The binder, a nanobody, covers a mostly helical surface of its target, where leucines and isoleucines lie among charged side chains and a loop runs along one edge. The target is a putative RNA-binding protein from Pseudomonadota, containing a KH domain and possibly ribosomal. Every structure and binding outcome here is computed rather than measured.

Target sequence: MDTSLKQSLKAKAHHLKPVVLMGAKGLTLPVIEETNVALLAHELIKVKINGIEKSERQIIAIELCKQLHAELIQLIGNTAIIYRENVTD

Starting nanobody: QVQLQESGGGLVQPGGSLRLSCAASGFNFRVKFMSWVRQAPEKGLEWVSTIEGISGDAYYKDSVKGRFTVSRDNAKNTLYLQMNSLKPEDAAQYYCARVNLYGIFSGPFDFDLRGQGTQVTVSS

Modelled complex:
């Protein structure tokens, strides 16, 4: 991802509310499905990762993005900002 | 080195039990969904069971529900399949597989890594 694009996405994300809530169960089928729907609808979203230790949050956010072919823009505390551009085949 | 190594297969009588193990290395096992799949002669690959990473929630093919139990030990990077009440139709090469969850939007579970398998034979 281009560095200037990443910076603009960080700025846009500042005012977003979390649209996906991940609990202590972590990466579950419902969470992954819900995140995919949110990315299709909004492209840039916040995912709140609750009940997960700080050292594990980055690993889980990276894995979520890998599984959904999304980009991890930023992880601040318990909130992951992720992006997936919707493209027409 | 990314690896999956299955063990615990063997010969058992109908109604018997076996416990399969799968040792994982070279990747973050705890966050990956894992599956057992099997292949019998002259058949394609058949999904048996899937277990989520952190939660441990499990899913089963209908024909094995109540007889098979999938489990994992994330501290040991090991996946297990307890097989009880084995039937001749359960005889197959059993594979441990790492799930590619992006594929769930287009059908059944898809896999991006698989071990060499362990043979389960059920005969009187």
């Amino acid at each position: 991802m281009d560095t200037s694009l990443k910076q603009s996405l960080k700025a846009k994300a500042h005012h977003l509310k979390p649209v996906v809530l991940m609990g202590a169960k972590g990466l579950t089928l419902p969470v992954i499905e819900e995140t995919n729907v949110a990315l299709l609808a909004h492209e840039l979203i916040k995912v709140k990762i609750n009940g997960i230790e700080k050292s594990e949050r980055q690993i889980i956010a990276i894995e979520l993005c890998k599984q959904l072919h999304a980009e991890l823009i930023q992880l601040i505390g318990n909130t992951a900002i992720i992006y997936r551009e919707n493209v027409t085949d | 080195q990314v690896q999956l190594q299955e063990s615990g297969g063997g010969l058992v009588q109908p109604g018997g039990s076996l416990r399969l193990s799968c040792a994982a290395s070279g990747f973050n096992f705890r966050v990956k969904f894992m599956s057992w799949v099997r292949q019998a002669p002259e058949k394609g690959l058949e999904w048996v069971s899937t277990i989520e990473g952190i939660s441990g929630d499990a899913y089963y093919k209908d024909s094995v529900k109540g007889r098979f139990t999938v489990s994992r030990d994330n501290a040991k990077n090991t996946l297990y399949l307890q097989m009880n009440s084995l039937k001749p139709e359960d005889a197959a090469q059993y594979y441990c597989a790492r799930v590619n969850l992006y594929g769930i939007f287009s059908g059944p579970f898809d896999f991006d890594l698989r071990g060499q398998g362990t043979q389960v034979t059920v005969s009187s």

Residues are numbered sequentially along each chain, not by an antibody scheme. The nanobody's three binding loops are called CDR1, CDR2 and CDR3.

## Mutant 1: F33W

Problem: What happens when F33W enlarges an aromatic ring in CDR1 of the starting design?

Solution: Predicted binding is much weaker. The binder's Phe33 rests against the target's Leu27, Thr28 and Leu29, whereas the tryptophan mutant has no reliable placement on the target. The double ring is probably too large for this site.

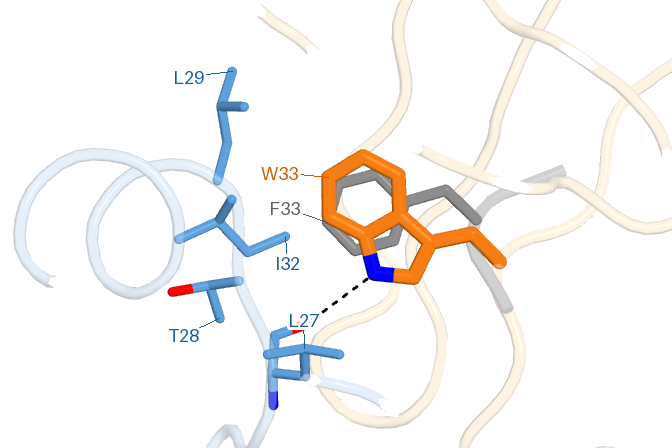
F33W, with the old side chain in gray, the new one in orange, and target residues Leu27, Thr28, Leu29 and Ile32 in blue. The close-ups each come from a single predicted structure, whose polar contacts are dashed; the discussion ignores those that don't recur across predictions.

## Mutant 2: V31A/F33Y

Problem: How does the starting design respond to V31A/F33Y in CDR1?

Solution: Computed binding goes down sharply. Originally the binder's Val31 touches target Glu63 and its Phe33 covers target Leu27 to Leu29; afterward no convincing complex forms. Alanine removes nonpolar surface and tyrosine adds a hydroxyl that may be costly to bury, so either could be responsible.

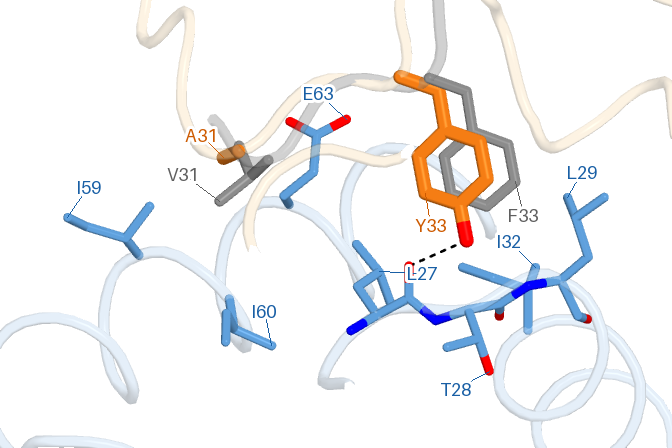
V31A/F33Y, with target residues including Leu27, Leu29, Ile60 and Glu63.

## Mutant 3: S55T/L101P

Problem: What is the effect of S55T/L101P, which alters CDR2 and CDR3 together?

Solution: The pair is predicted to impair binding severely. The binder's Ser55 lies against target Lys25, while its Leu101 touches target Ile32 and Gln67 and forms a backbone hydrogen bond to the latter. The mutant cannot be placed with confidence. Proline restricts the backbone and lacks an amide hydrogen, but threonine's added branch may also contribute.

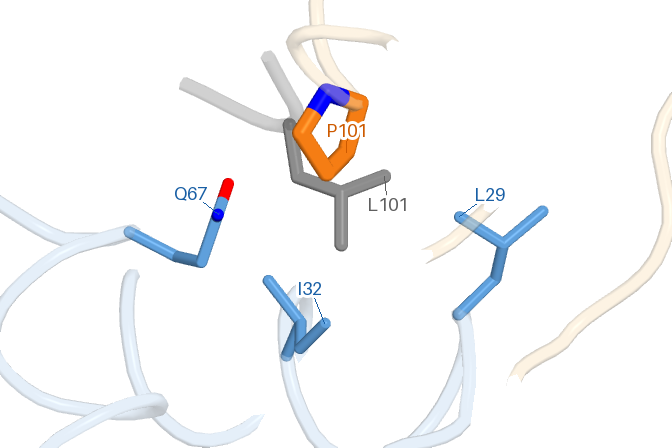
L101P, with the mutant laid onto the earlier design's pose, beside target Leu29, Ile32 and Gln67.

## Mutant 4: E52Q

Problem: E52Q removes a negative charge from CDR2 while keeping the shape. What follows?

Solution: Predicted binding is weaker. The binder's Glu52 contacts target Thr28 and hydrogen-bonds to the backbone of target Leu29; with glutamine, the binding arrangement becomes uncertain. A carboxylate is plausibly the better acceptor for a backbone NH.

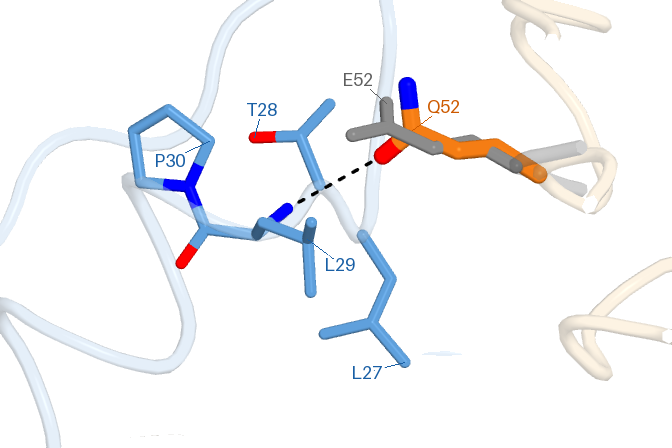
E52Q beside target Leu27, Thr28, Leu29 and Pro30.

## Mutant 5: R30H/E52H

Problem: How does R30H/E52H, placing histidines in CDR1 and CDR2, compare with the start?

Solution: It is predicted to diminish binding greatly. The binder gives up Arg30, which forms a salt bridge with target Glu56, and Glu52, which bonds to the backbone of target Leu29. No dependable complex emerges. Histidine, usually neutral, seems a poor substitute for either, although the two effects cannot be separated.

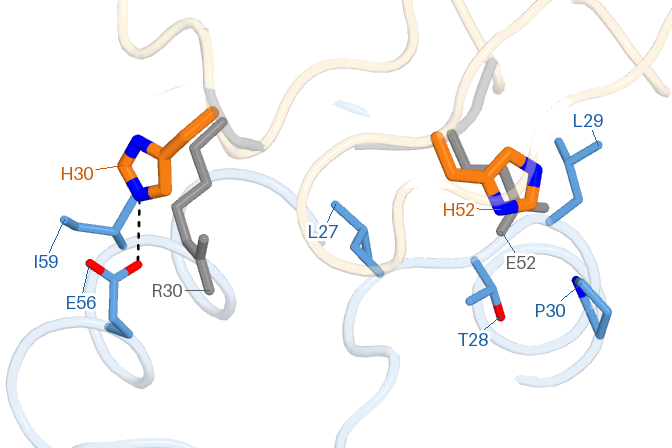
R30H/E52H, with target residues including Thr28, Leu29, Glu56 and Ile59.

## Mutant 6: N28Q

Problem: What does lengthening a CDR1 amide with N28Q do?

Solution: Computed binding is essentially unchanged. Both asparagine and glutamine only graze target Ile59, so little seems to be gained or lost. The mutation is not kept.

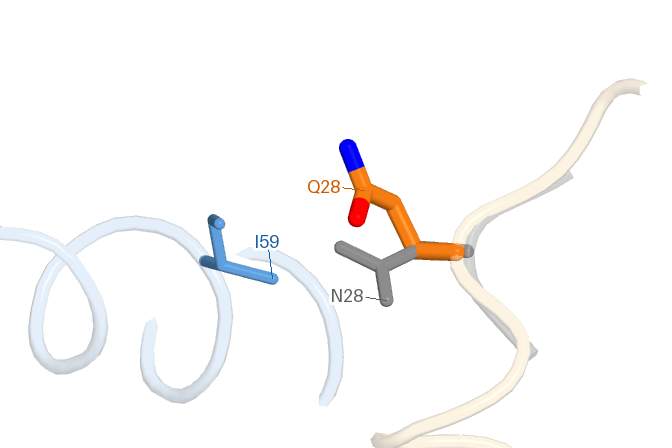
N28Q beside target Ile59.

## Mutant 7: V31Q

Problem: V31Q puts a longer, polar side chain in CDR1. How does it fare?

Solution: Computed binding goes down steeply. The binder's Val31 sits against target Glu63, but glutamine leaves the nanobody without a well-defined position. The site may need a compact, nonpolar residue despite its charged neighbor.

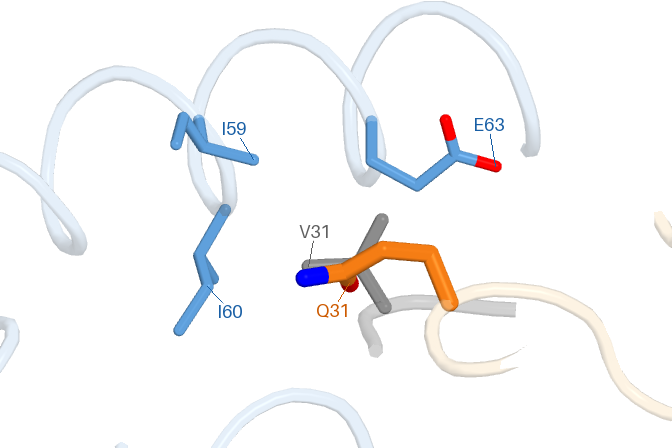
V31Q near target Ile59, Ile60 and Glu63.

## Mutant 8: V31H

Problem: What happens when V31H brings a ring to the same position?

Solution: Predicted binding is far weaker than for the start. Valine's contact with target Glu63 gives way to an unreliable model of the complex. Histidine, like glutamine, is larger and more polar than valine, which suggests a shared cause.

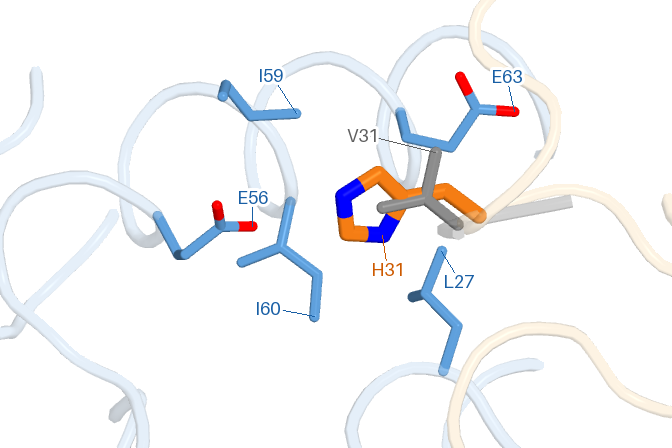
V31H among target Leu27, Glu56, Ile59, Ile60 and Glu63.

## Mutant 9: S55G/Y102F

Problem: S55G/Y102F removes a CDR2 side chain and a CDR3 hydroxyl. What is the result?

Solution: Predicted binding stays about level. Where serine leans on target Lys25, the binder's Gly55 makes a hydrogen bond with it, backbone to backbone. The binder's Phe102 keeps tyrosine's contacts with target Gln67, Leu68 and His69. These similar interactions may explain the tie, and neither mutation is carried forward.

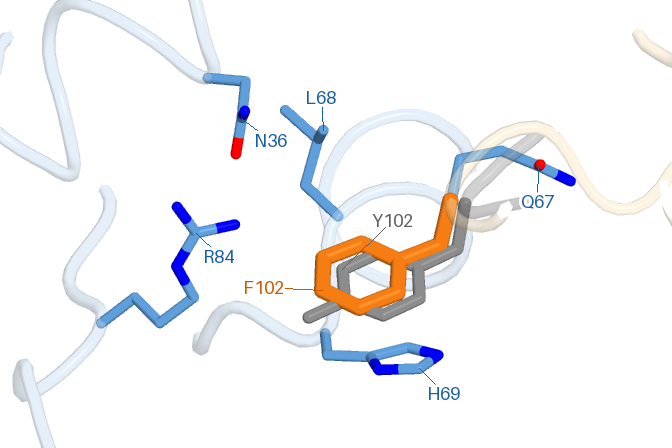
Y102F, with target residues including Gln67, Leu68 and His69.

## Mutant 10: Y59W

Problem: How does Y59W, an aromatic exchange in CDR2, affect the starting design?

Solution: The exchange is predicted to impair binding heavily. The binder's Tyr59 lies on target Leu29, and with tryptophan no trustworthy arrangement is found. The broader ring may not fit the space that tyrosine occupies.

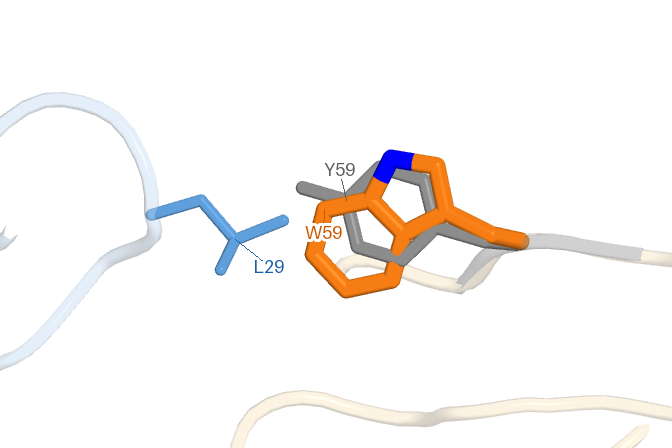
Y59W, with the mutant laid onto the earlier design's pose, beside target Leu29.

## Mutant 11: S55Y

Problem: What comes of adding an aromatic ring to CDR2 with S55Y?

Solution: Computed binding goes down by a wide margin, so the start remains the best design so far. The binder's small Ser55 fits against target Lys25, while the tyrosine mutant has no clear bound position. Together with the tolerated glycine, this suggests limited room.

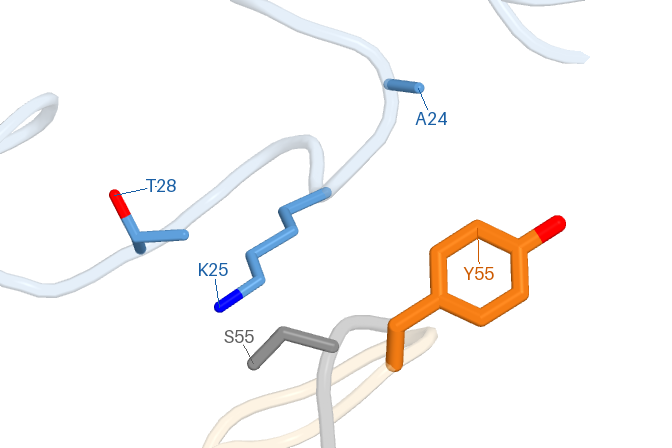
S55Y near target Ala24, Lys25 and Thr28.

## Mutant 12: N100K/L101F

Problem: What is the effect of N100K/L101F, at neighboring CDR3 positions?

Solution: The pair is predicted to improve binding, and this mutant becomes the best design so far. The binder's Asn100 only brushes target Gln67, whereas Lys100 makes a backbone hydrogen bond to it. The binder's Phe101 touches target Gln67 and His69, giving up leucine's backbone bond to Gln67 and its contact with target Ile32.

Elsewhere, binder Val31 reaches target Ile60, binder Ser55 gains a backbone bond with target Lys25, and binder Phe105 leaves target Glu33. Binder Tyr102 trades target Leu68 and His69 for Leu29. The interface appears to resettle, and neither mutation can be credited alone.

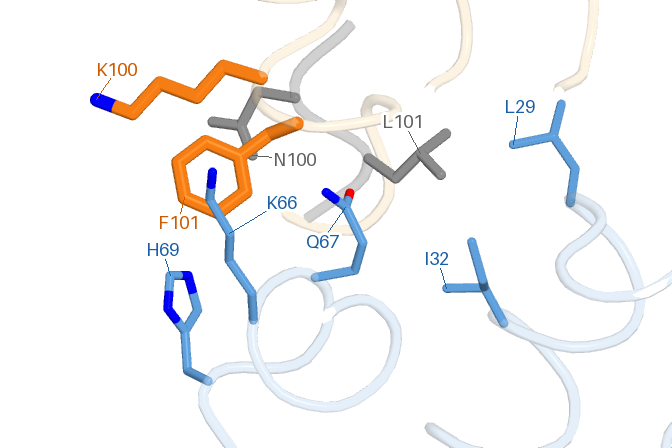
N100K/L101F among target Leu29, Ile32, Lys66, Gln67 and His69.

## Mutant 13: K32F

Problem: With N100K/L101F in place, what does K32F in CDR1 do?

Solution: Predicted binding is stronger, and K32F is kept. The binder's Lys32 forms a salt bridge with target Glu63 but also sits near the positive target Lys66. Phenylalanine still touches Glu63 and adds target Ile59. Less repulsion and more nonpolar contact probably outweigh losing both that bridge and another between binder Asp57 and target Lys25.

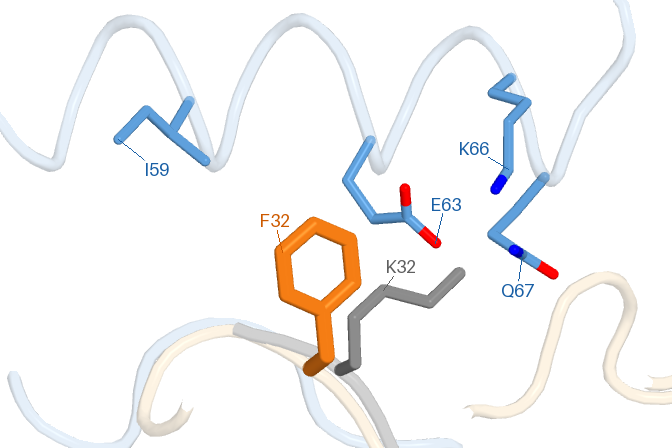
K32F beside target Ile59, Glu63, Lys66 and Gln67.

## Mutant 14: Y59I

Problem: How does the best design so far, K32F/N100K/L101F, respond to Y59I in CDR2?

Solution: The mutation is predicted to diminish binding sharply. Tyrosine rests on target Leu29, but isoleucine makes no lasting target contact. The binder's Phe32, Phe33 and Tyr102 also lose target Ile59, Leu29 and Ile32, respectively. Given the tryptophan result, tyrosine's particular shape or chemistry seems to matter more than hydrophobicity alone.

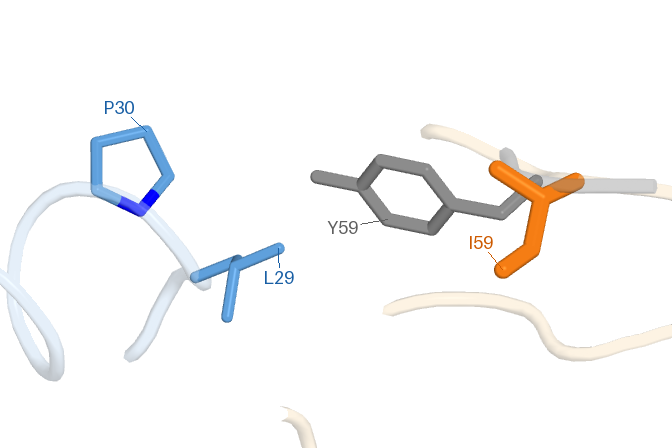
Y59I near target Leu29 and Pro30.

## Mutant 15: F33S

Problem: F33S makes a CDR1 side chain small and polar. What follows?

Solution: Predicted binding is much weaker. Without the ring that covers target Leu27, Thr28 and Leu29, the nanobody has no credible placement. Since serine and tryptophan both fare badly, phenylalanine appears closely matched to this site.

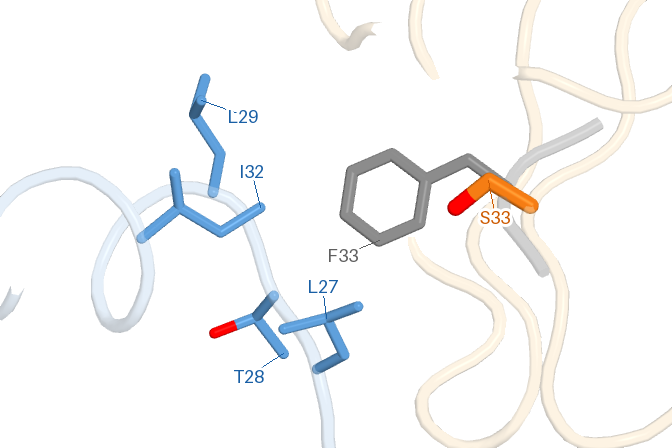
F33S among target Leu27, Thr28, Leu29 and Ile32.

## Mutant 16: S55Q

Problem: What happens when S55Q lengthens a polar side chain in CDR2?

Solution: Computed binding goes down, and serine stays. Both residues lie against target Lys25, so the contacts do not explain the drop. It is, however, consistent with a preference for small residues here.

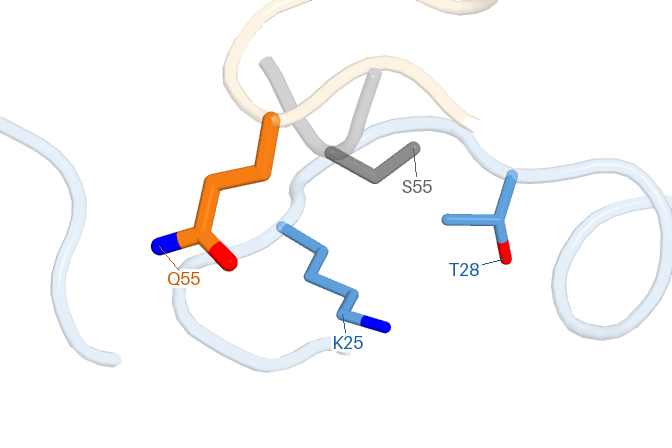
S55Q beside target Lys25 and Thr28.

## Mutant 17: F101I

Problem: F101I replaces a CDR3 ring with a branched chain. How does it compare?

Solution: Predicted binding is about the same, so phenylalanine is retained. In the best design so far, binder Phe101 touches target His69; isoleucine instead makes a backbone hydrogen bond to target Gln67, as does binder Val99. Binder Lys100 swaps its bond to Gln67 for one to His69. Meanwhile the binder's Val31 and Tyr102 lose packing against target Ile59 and Gln67, respectively, and its Arg98 nears the like-charged target Lys66. Gains and losses seem to cancel.

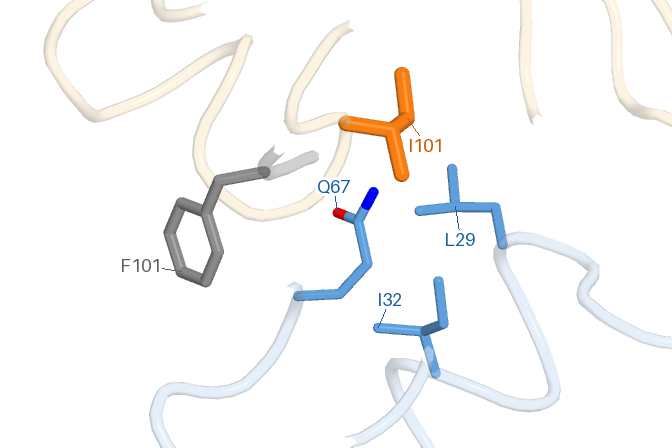
F101I, with the old binder laid onto the new pose, near target Leu29, Ile32 and Gln67.

## Mutant 18: D57T

Problem: D57T removes a negative charge from CDR2. What is the result?

Solution: It is predicted to boost binding and is kept. Neither aspartate nor threonine touches the target consistently, so direct contacts offer no explanation. Elsewhere, binder Lys100 gains a backbone hydrogen bond to target Lys66, binder Asp112 approaches the like-charged target Glu63, and the binder's Ile104 and Phe105 leave target Ile32 and His69, respectively. The benefit may be indirect.

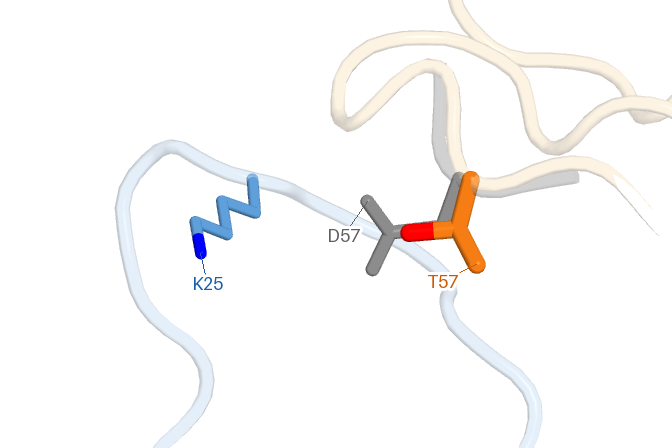
D57T, shown with target Lys25.

## What this target wants from a binder

The best design overall carries K32F/D57T/N100K/L101F. Its predicted binding is far stronger than the start's, and its interface is modelled with confidence.

Final nanobody: QVQLQESGGGLVQPGGSLRLSCAASGFNFRVFFMSWVRQAPEKGLEWVSTIEGISGTAYYKDSVKGRFTVSRDNAKNTLYLQMNSLKPEDAAQYYCARVKFYGIFSGPFDFDLRGQGTQVTVSS

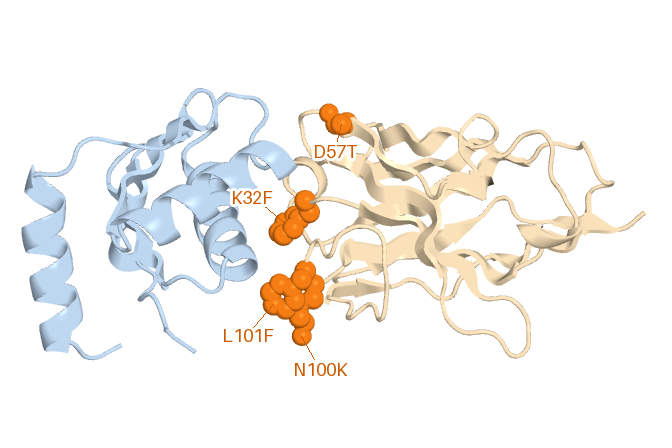
The whole final complex, with the target in pale blue, the binder in pale orange, and side chains that differ from the start as orange spheres.

Around target Leu27 to Leu29, the predictions favor a precise fit: the binder's Phe33 and Tyr59 for packing, and its Glu52 for a hydrogen bond to the backbone. Beside target Lys25, they favor a small residue at binder position 55, and threonine over aspartate at nearby position 57.

Along the target helix from Glu56 to Gln67, they favor the binder's compact Val31 and a phenylalanine at position 32 rather than a lysine close to target Lys66. Binder Arg30 keeps its salt bridge with target Glu56, though its value is not tested alone. In CDR3, Lys100, Phe101 and Tyr102 hold the region around target Lys66, Gln67 and His69 through packing and backbone hydrogen bonds, with isoleucine serving about equally well at binder position 101.

On the binder, the predictions argue against tryptophan or serine at 33, tryptophan or isoleucine at 59, larger polar residues at 31, bulk at 55 and loss of the carboxylate at 52. Proline at 101 is also suspect, although it appears only alongside another mutation.